Student: The target is a bacterial EVE domain-containing protein, with this sequence: MTSPSSATPRHWLMKSEPEECSIDDALAAPGATVPWTGVRNYQARNFMRDGMQVGDGVLFYHSSCAEPGIVGIARVASGTRADPTQFDPASPYHDPKSPPDAPRWLLLDVQALRKTRLLGLPELRQHPELAELRVLQKGSRLSITPVDQAHWDRIMALLGTKA

The starting binder is: MLRLKFFILERVEDLSPEELDILDKILEKMEMAQNNPDKAEFFEKRILKKVELLMNSKNKKVREYAKKLKSQIEDFFEEIAKAYKEYKKKKKQ

Here is the predicted structure of the unmutated complex.
Amino acid sequence: MTSPSSATPRHWLMKSEPEECSIDDALAAPGATVPWTGVRNYQARNFMRDGMQVGDGVLFYHSSCAEPGIVGIARVASGTRADPTQFDPASPYHDPKSPPDAPRWLLLDVQALRKTRLLGLPELRQHPELAELRVLQKGSRLSITPVDQAHWDRIMALLGTKA
Amino acid sequence: MLRLKFFILERVEDLSPEELDILDKILEKMEMAQNNPDKAEFFEKRILKKVELLMNSKNKKVREYAKKLKSQIEDFFEEIAKAYKEYKKKKKQ
Repeated sequence: MTSPSSATPRHWLMKSEPEECSIDDALAAPGATVPWTGVRNYQARNFMRDGMQVGDGVLFYHSSCAEPGIVGIARVASGTRADPTQFDPASPYHDPKSPPDAPRWLLLDVQALRKTRLLGLPELRQHPELAELRVLQKGSRLSITPVDQAHWDRIMALLGTKA
Repeated sequence: MLRLKFFILERVEDLSPEELDILDKILEKMEMAQNNPDKAEFFEKRILKKVELLMNSKNKKVREYAKKLKSQIEDFFEEIAKAYKEYKKKKKQ
């Protein structure tokens, strides 16, 4: 059938500070779809530009909060476009050095599909088959990271077995 | 900013990955505030909320670190506010 492409990730983990946009905020948005604004790291921008495709699976991850971890399932809902907050002087994400004719920063839309139980960092660490998951690595600070199929399947199983 | 960055980096061994993520966000927001000093108050509020997460750590060393970090962050934002006030005075003239 279709052969898996080891060079093209189909699943992603995307960090959001719940104070800025929680899984509940995303689900309440029109069509449960939010523009993923505010990415200001070039490698994360490059994942959006060069790797992410409409329909890719997304682990919605709450970060920099009291209970960090996976809290929802989402999907990529659009291709990339310029992130308008880079040009808005009222935005905390304003970048006065970004040229309007060659914007540095991009966004895409993410559609929240469902809220899950919290699958927090302590629980994720209890599973040796997830040891290589990028979010568990010391020094891994990217807000967008790829999730391979085996990790995705294991996480989905964990999310489905808790009652 | 460089002095605060070295202070933060020297304490990395005591922090969990979750706490390191918090510090990374603090540093990111401090850089954004330096680049957007008219929004410093917005960033300071957000940063101090994140420092509270560290002050509630179960690790006593992290709580002590967080108290020192809070003081240095407040000094950093005081310096930004002073510099911005001086910039606004020159622009009015």

Tutor: Everything said here about structure and binding comes from computed predictions, not measurements.

Student: The first candidate is F43S, in the binder's third helix. What does F43 touch, and what happens?

Tutor: The starting design has no reliable placement on the target, so no contacts can be assigned. Predicted affinity decreases. Serine gives up a large hydrophobic surface, but this model is also too uncertain to show whether that is the cause.

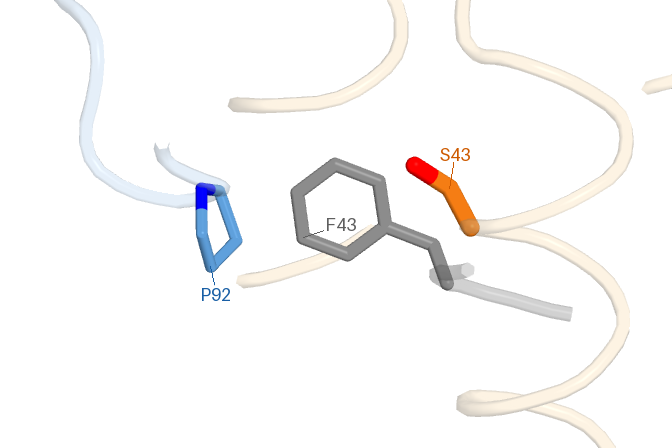
F43S near target P92, with the old side chain in gray, the new one in orange and target residues in blue. In every panel, a dashed line is a polar contact in that particular model; the text follows the consensus of the predictions, so the two can differ.

Student: What about L53F, in the same helix, also without known contacts?

Tutor: It lowers predicted affinity. The placement stays uncertain, so I cannot say what the bulkier ring meets.

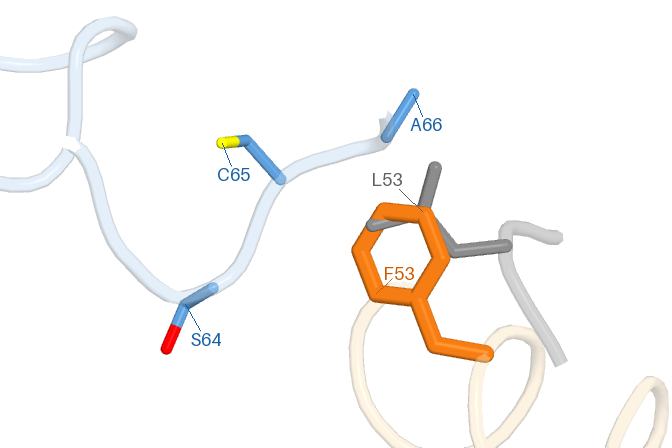
L53F with target S64, C65 and A66.

Student: And R46F, replacing a positive charge in that helix with an aromatic ring?

Tutor: Predicted affinity falls. Neither residue has dependable contacts to explain why.

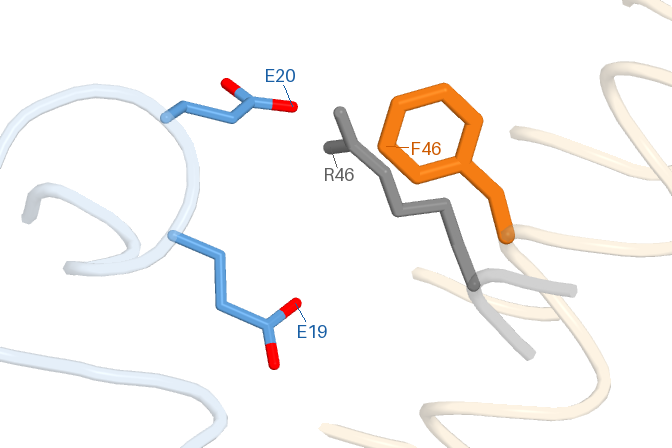
R46F with target E19 and E20.

Student: Suppose R46E reverses the charge instead?

Tutor: That also decreases predicted affinity, with the binder still unsettled. Both replacements remove a positive charge, which may be what matters. The starting design remains the incumbent.

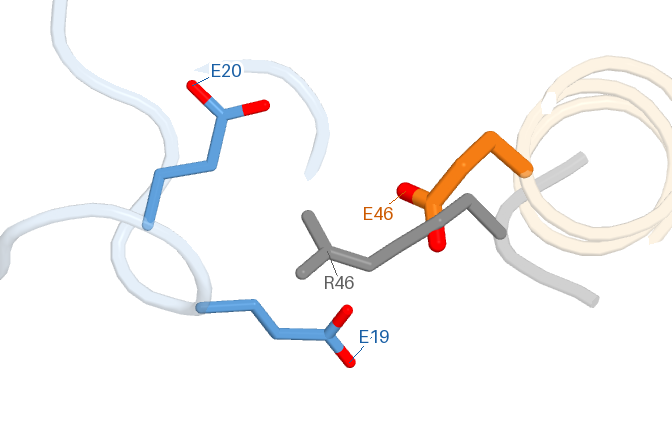
R46E with target E19 and E20.

Student: I73V shortens a side chain in the fourth helix, again with no assignable contacts. How does it fare?

Tutor: Predicted affinity increases, and this candidate becomes the incumbent. The binder now has a credible placement, yet V73 makes no consistent contact with the target. The effect may be indirect, perhaps through how the helices pack.

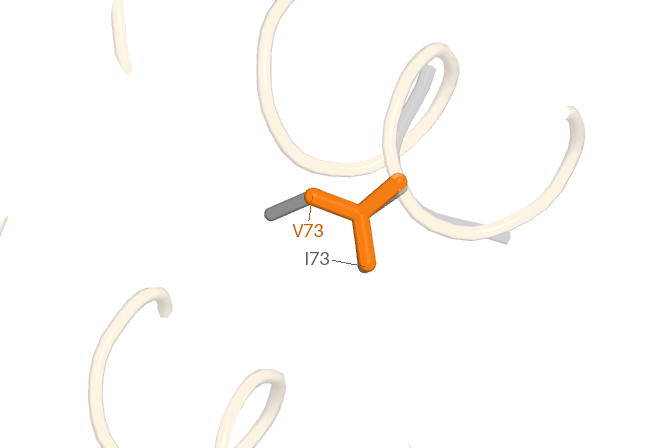
I73V, with no target residue near enough to draw.

Student: In this incumbent, binder F43 rests against target P92. What does F43L do?

Tutor: Predicted affinity drops, and the placement becomes uncertain again. Aromatic rings stack well against proline, and leucine probably cannot reproduce that flat contact.

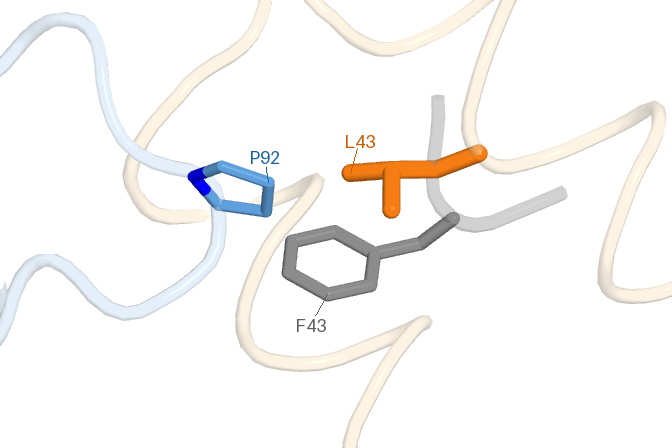
F43L with target P92.

Student: V12, in the binder's first helix, has no lasting target contact. What comes of V12Y?

Tutor: An increase in predicted affinity, so the incumbent now carries I73V/V12Y. The tyrosine lies against target K138 and hydrogen-bonds to its backbone. It plausibly reaches a loop that valine is too short to engage.

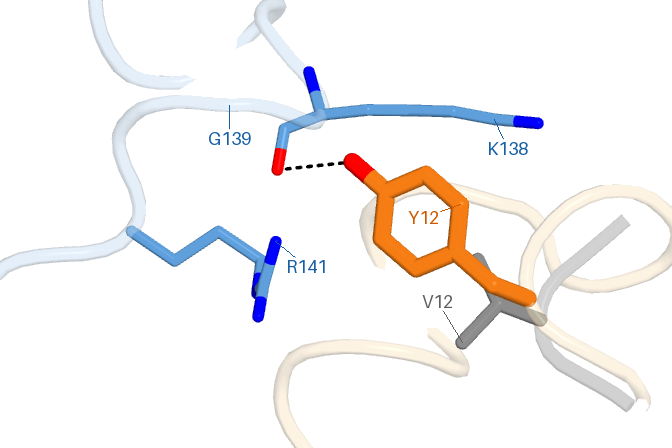
V12Y with target K138, G139 and R141.

Student: Binder K25, in the second helix, packs against target E17 and forms a salt bridge with it. What about K25R?

Tutor: Predicted affinity decreases. Arginine hydrogen-bonds to the backbone of target R141, but loses the bridge and sits near target K15, another positive charge. Binder Y12 loses its hydrogen bond to target K138, and binder D21 and I22 lose contacts with target S64. Keeping the charge seems insufficient when it lands somewhere else.

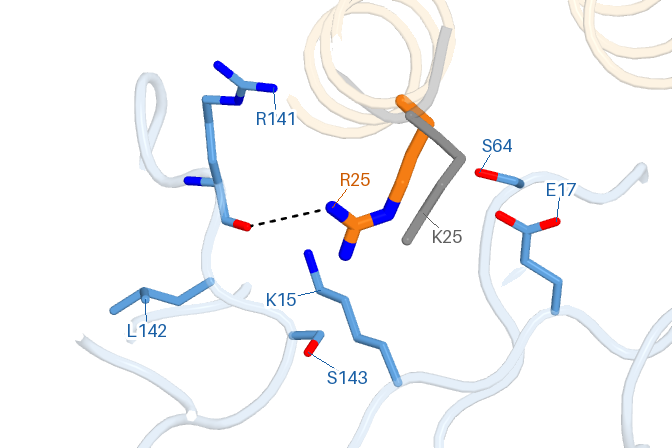
K25R with target K15, E17, S64, R141, L142 and S143.

Student: Next door, binder D24 lies against target R141 in a salt bridge. How does D24K do?

Tutor: Predicted affinity falls sharply, and no trustworthy placement remains. The likely cause is that an attraction to the arginine becomes a repulsion.

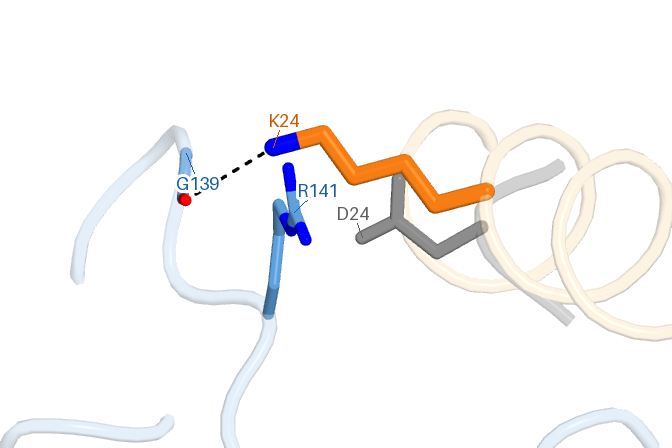
D24K with target G139 and R141.

Student: Binder I22, in the same helix, touches target S64. What follows from I22A?

Tutor: A large decrease in predicted affinity, with no dependable placement. Alanine is probably too small to fill the space against that target loop.

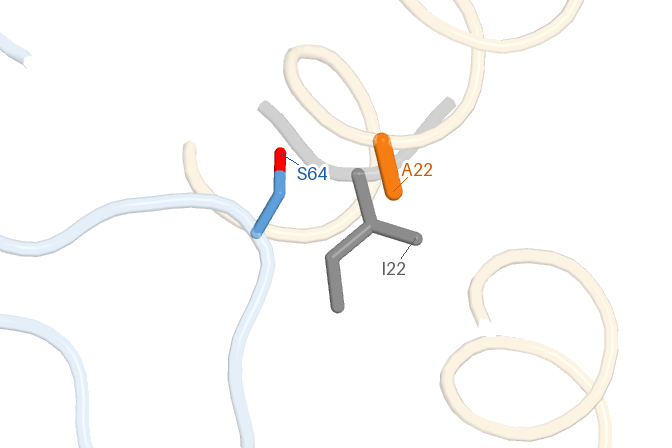
I22A with target S64.

Student: Binder D21 forms a salt bridge with target K15, and its backbone hydrogen-bonds to target S64. What does D21E give?

Tutor: Predicted affinity decreases greatly, and the binding arrangement becomes unclear. Glutamate keeps the charge but adds a carbon, which suggests the site has little tolerance for extra length.

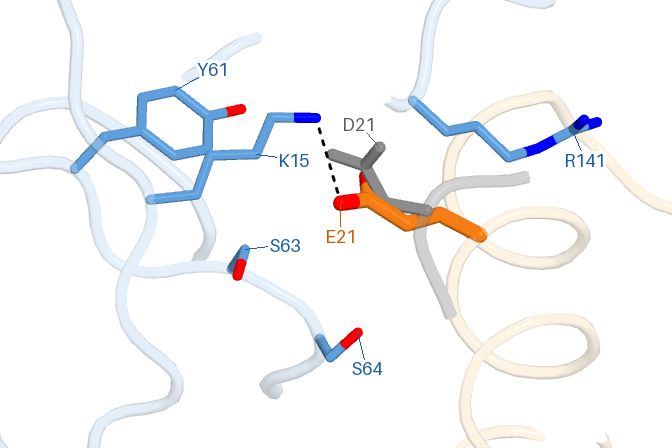
D21E with target K15, Y61, S63, S64 and R141.

Student: D38, in a binder loop, only grazes target P89. What about D38Y?

Tutor: It brings a steep drop in predicted affinity and leaves the placement unreliable. So faint a contact does not explain that. Aspartate might help shape the binder's loop.

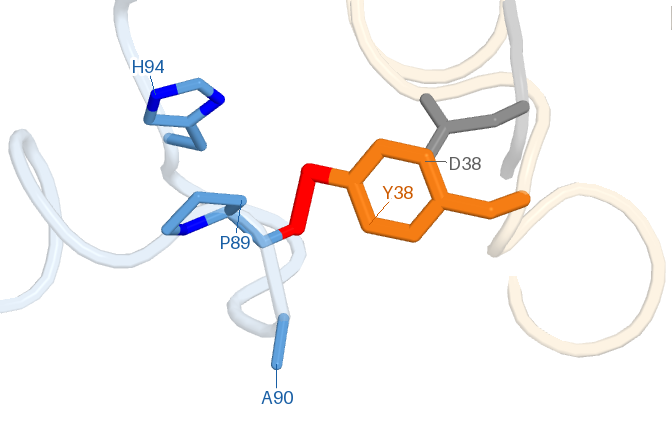
D38Y with target P89, A90 and H94.

Student: Back at binder D21, with its bonds to target K15 and S64, what does D21Q do?

Tutor: Predicted affinity is far lower, and the binder's position is uncertain. Glutamine removes the charge and, like glutamate, is longer. Together the two edits suggest that aspartate's short reach matters.

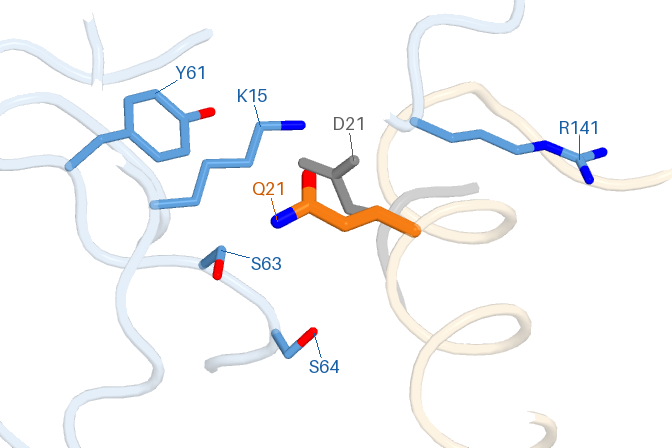
D21Q with target K15, Y61, S63, S64 and R141.

Student: And F43M, where the binder's ring meets target P92?

Tutor: Predicted affinity decreases steeply, leaving no credible placement. Serine, leucine and methionine all fall short here, which points to a need for the ring rather than just a hydrophobic group.

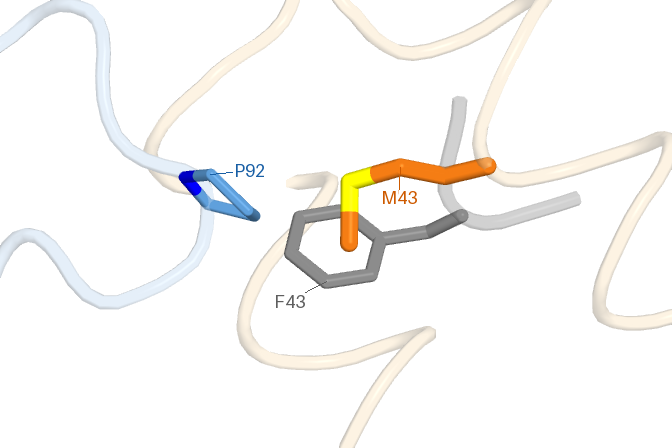
F43M with target P92.

Student: K39, in the binder's loop, hydrogen-bonds to the backbone of target P89 and lies along target A90, S91 and P92. What happens with K39N?

Tutor: Predicted affinity goes down. Asparagine bonds to the backbones of target P89 and S91, but packs only against P92. Contacts around target S64 rearrange, and binder Y12 and N36 lose hydrogen bonds to the backbones of target K138 and H94. Lysine's long chain probably offers more than the added bond does.

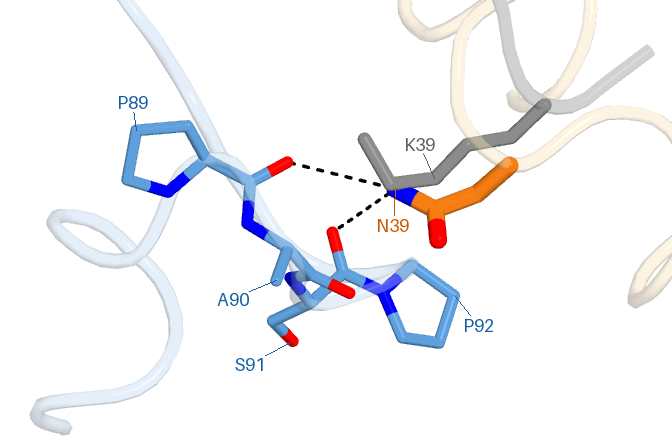
K39N with target P89, A90, S91 and P92.

Student: Binder P17, early in the second helix, touches target K138. How does P17F fare?

Tutor: There is a large fall in predicted affinity. The ring contacts target R125, L136, Q137 and K138, but binder Y12 and D21 lose hydrogen bonds, and binder R46 loses a salt bridge with target E19. Its bulk may shift the whole binder, so local gains cost contacts elsewhere.

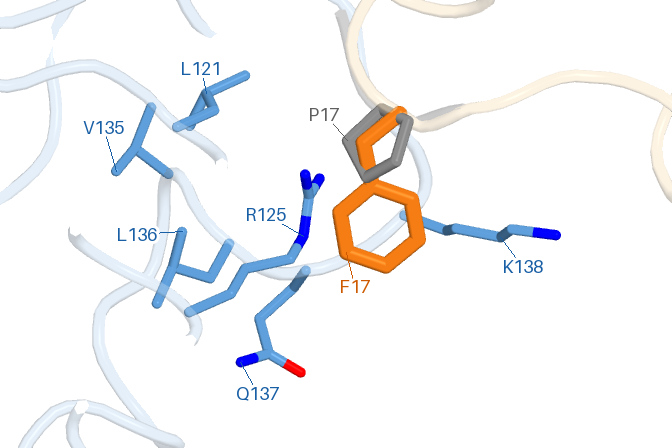
P17F with target L121, R125, V135, L136, Q137 and K138.

Student: Binder E18 sits against target P68 and L121 and forms a salt bridge with target R125. What about E18Q?

Tutor: Predicted affinity drops greatly. Glutamine keeps the packing but loses the bridge. Binder D21 and K25 gain contacts with target S64, while binder Y12 loses its bond to target K138. Since the shape hardly changes, the missing charge is the likeliest cause.

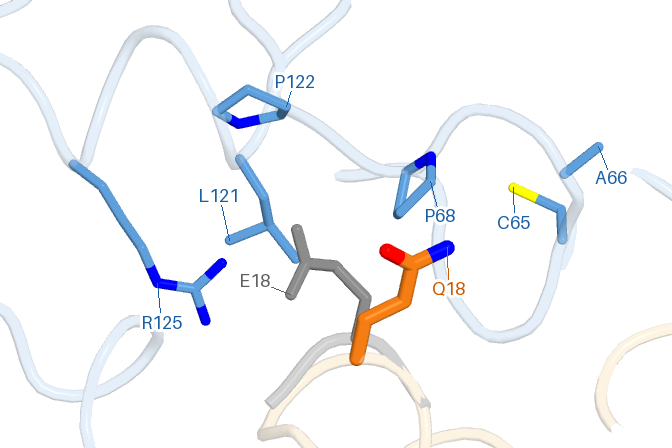
E18Q with target C65, A66, P68, L121, P122 and R125.

Student: What does P17V do to the binder proline beside target K138?

Tutor: Predicted affinity increases greatly, making this the incumbent. Valine keeps the contact with target K138 and adds target L121. Binder Y12 also gains hydrogen bonds, from its own backbone to target K138 and to the backbone of target G139. A compact hydrophobic group seems to fit where phenylalanine is too large.

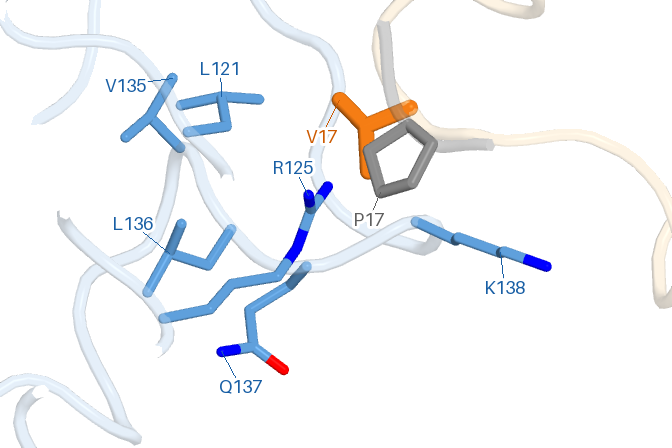
P17V with target L121, R125, V135, L136, Q137 and K138.

Student: Which design is best overall?

Tutor: The one carrying V12Y/P17V/I73V, with a confidently modelled interface and far higher predicted affinity than the start. Its sequence is: MLRLKFFILERYEDLSVEELDILDKILEKMEMAQNNPDKAEFFEKRILKKVELLMNSKNKKVREYAKKLKSQVEDFFEEIAKAYKEYKKKKKQ

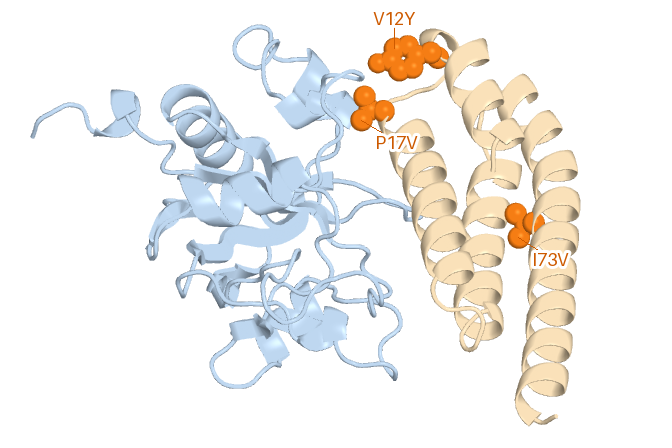
The final complex, with the target in pale blue, the binder in pale orange and the side chains changed from the start as orange spheres.

Student: So what does this target want from a binder?

Tutor: The predictions favor well-placed charges, especially along the binder's second helix. Binder E18, D21 and D24 supply acids for target R125, K15 and R141. Binder K25, K29, R46, K49 and K50 supply positive charges for the target's acidic patch of E17, E19 and E20, though only positions 25 and 46 are probed by edits.

They also favor tyrosine at binder position 12 and a small hydrophobic residue at 17, both against target K138. Binder I22 and L53 cover the target's S64 to A66 stretch, while binder K39 and the ring of F43 meet the loop around target P92. Valine is preferred at binder position 73, away from the interface.

In the binder, they disfavor removing or reversing the paired charges, lengthening D21, swapping K25 for arginine, shrinking I22 or K39, losing the ring at 43, and placing a bulky ring at 17 or 38.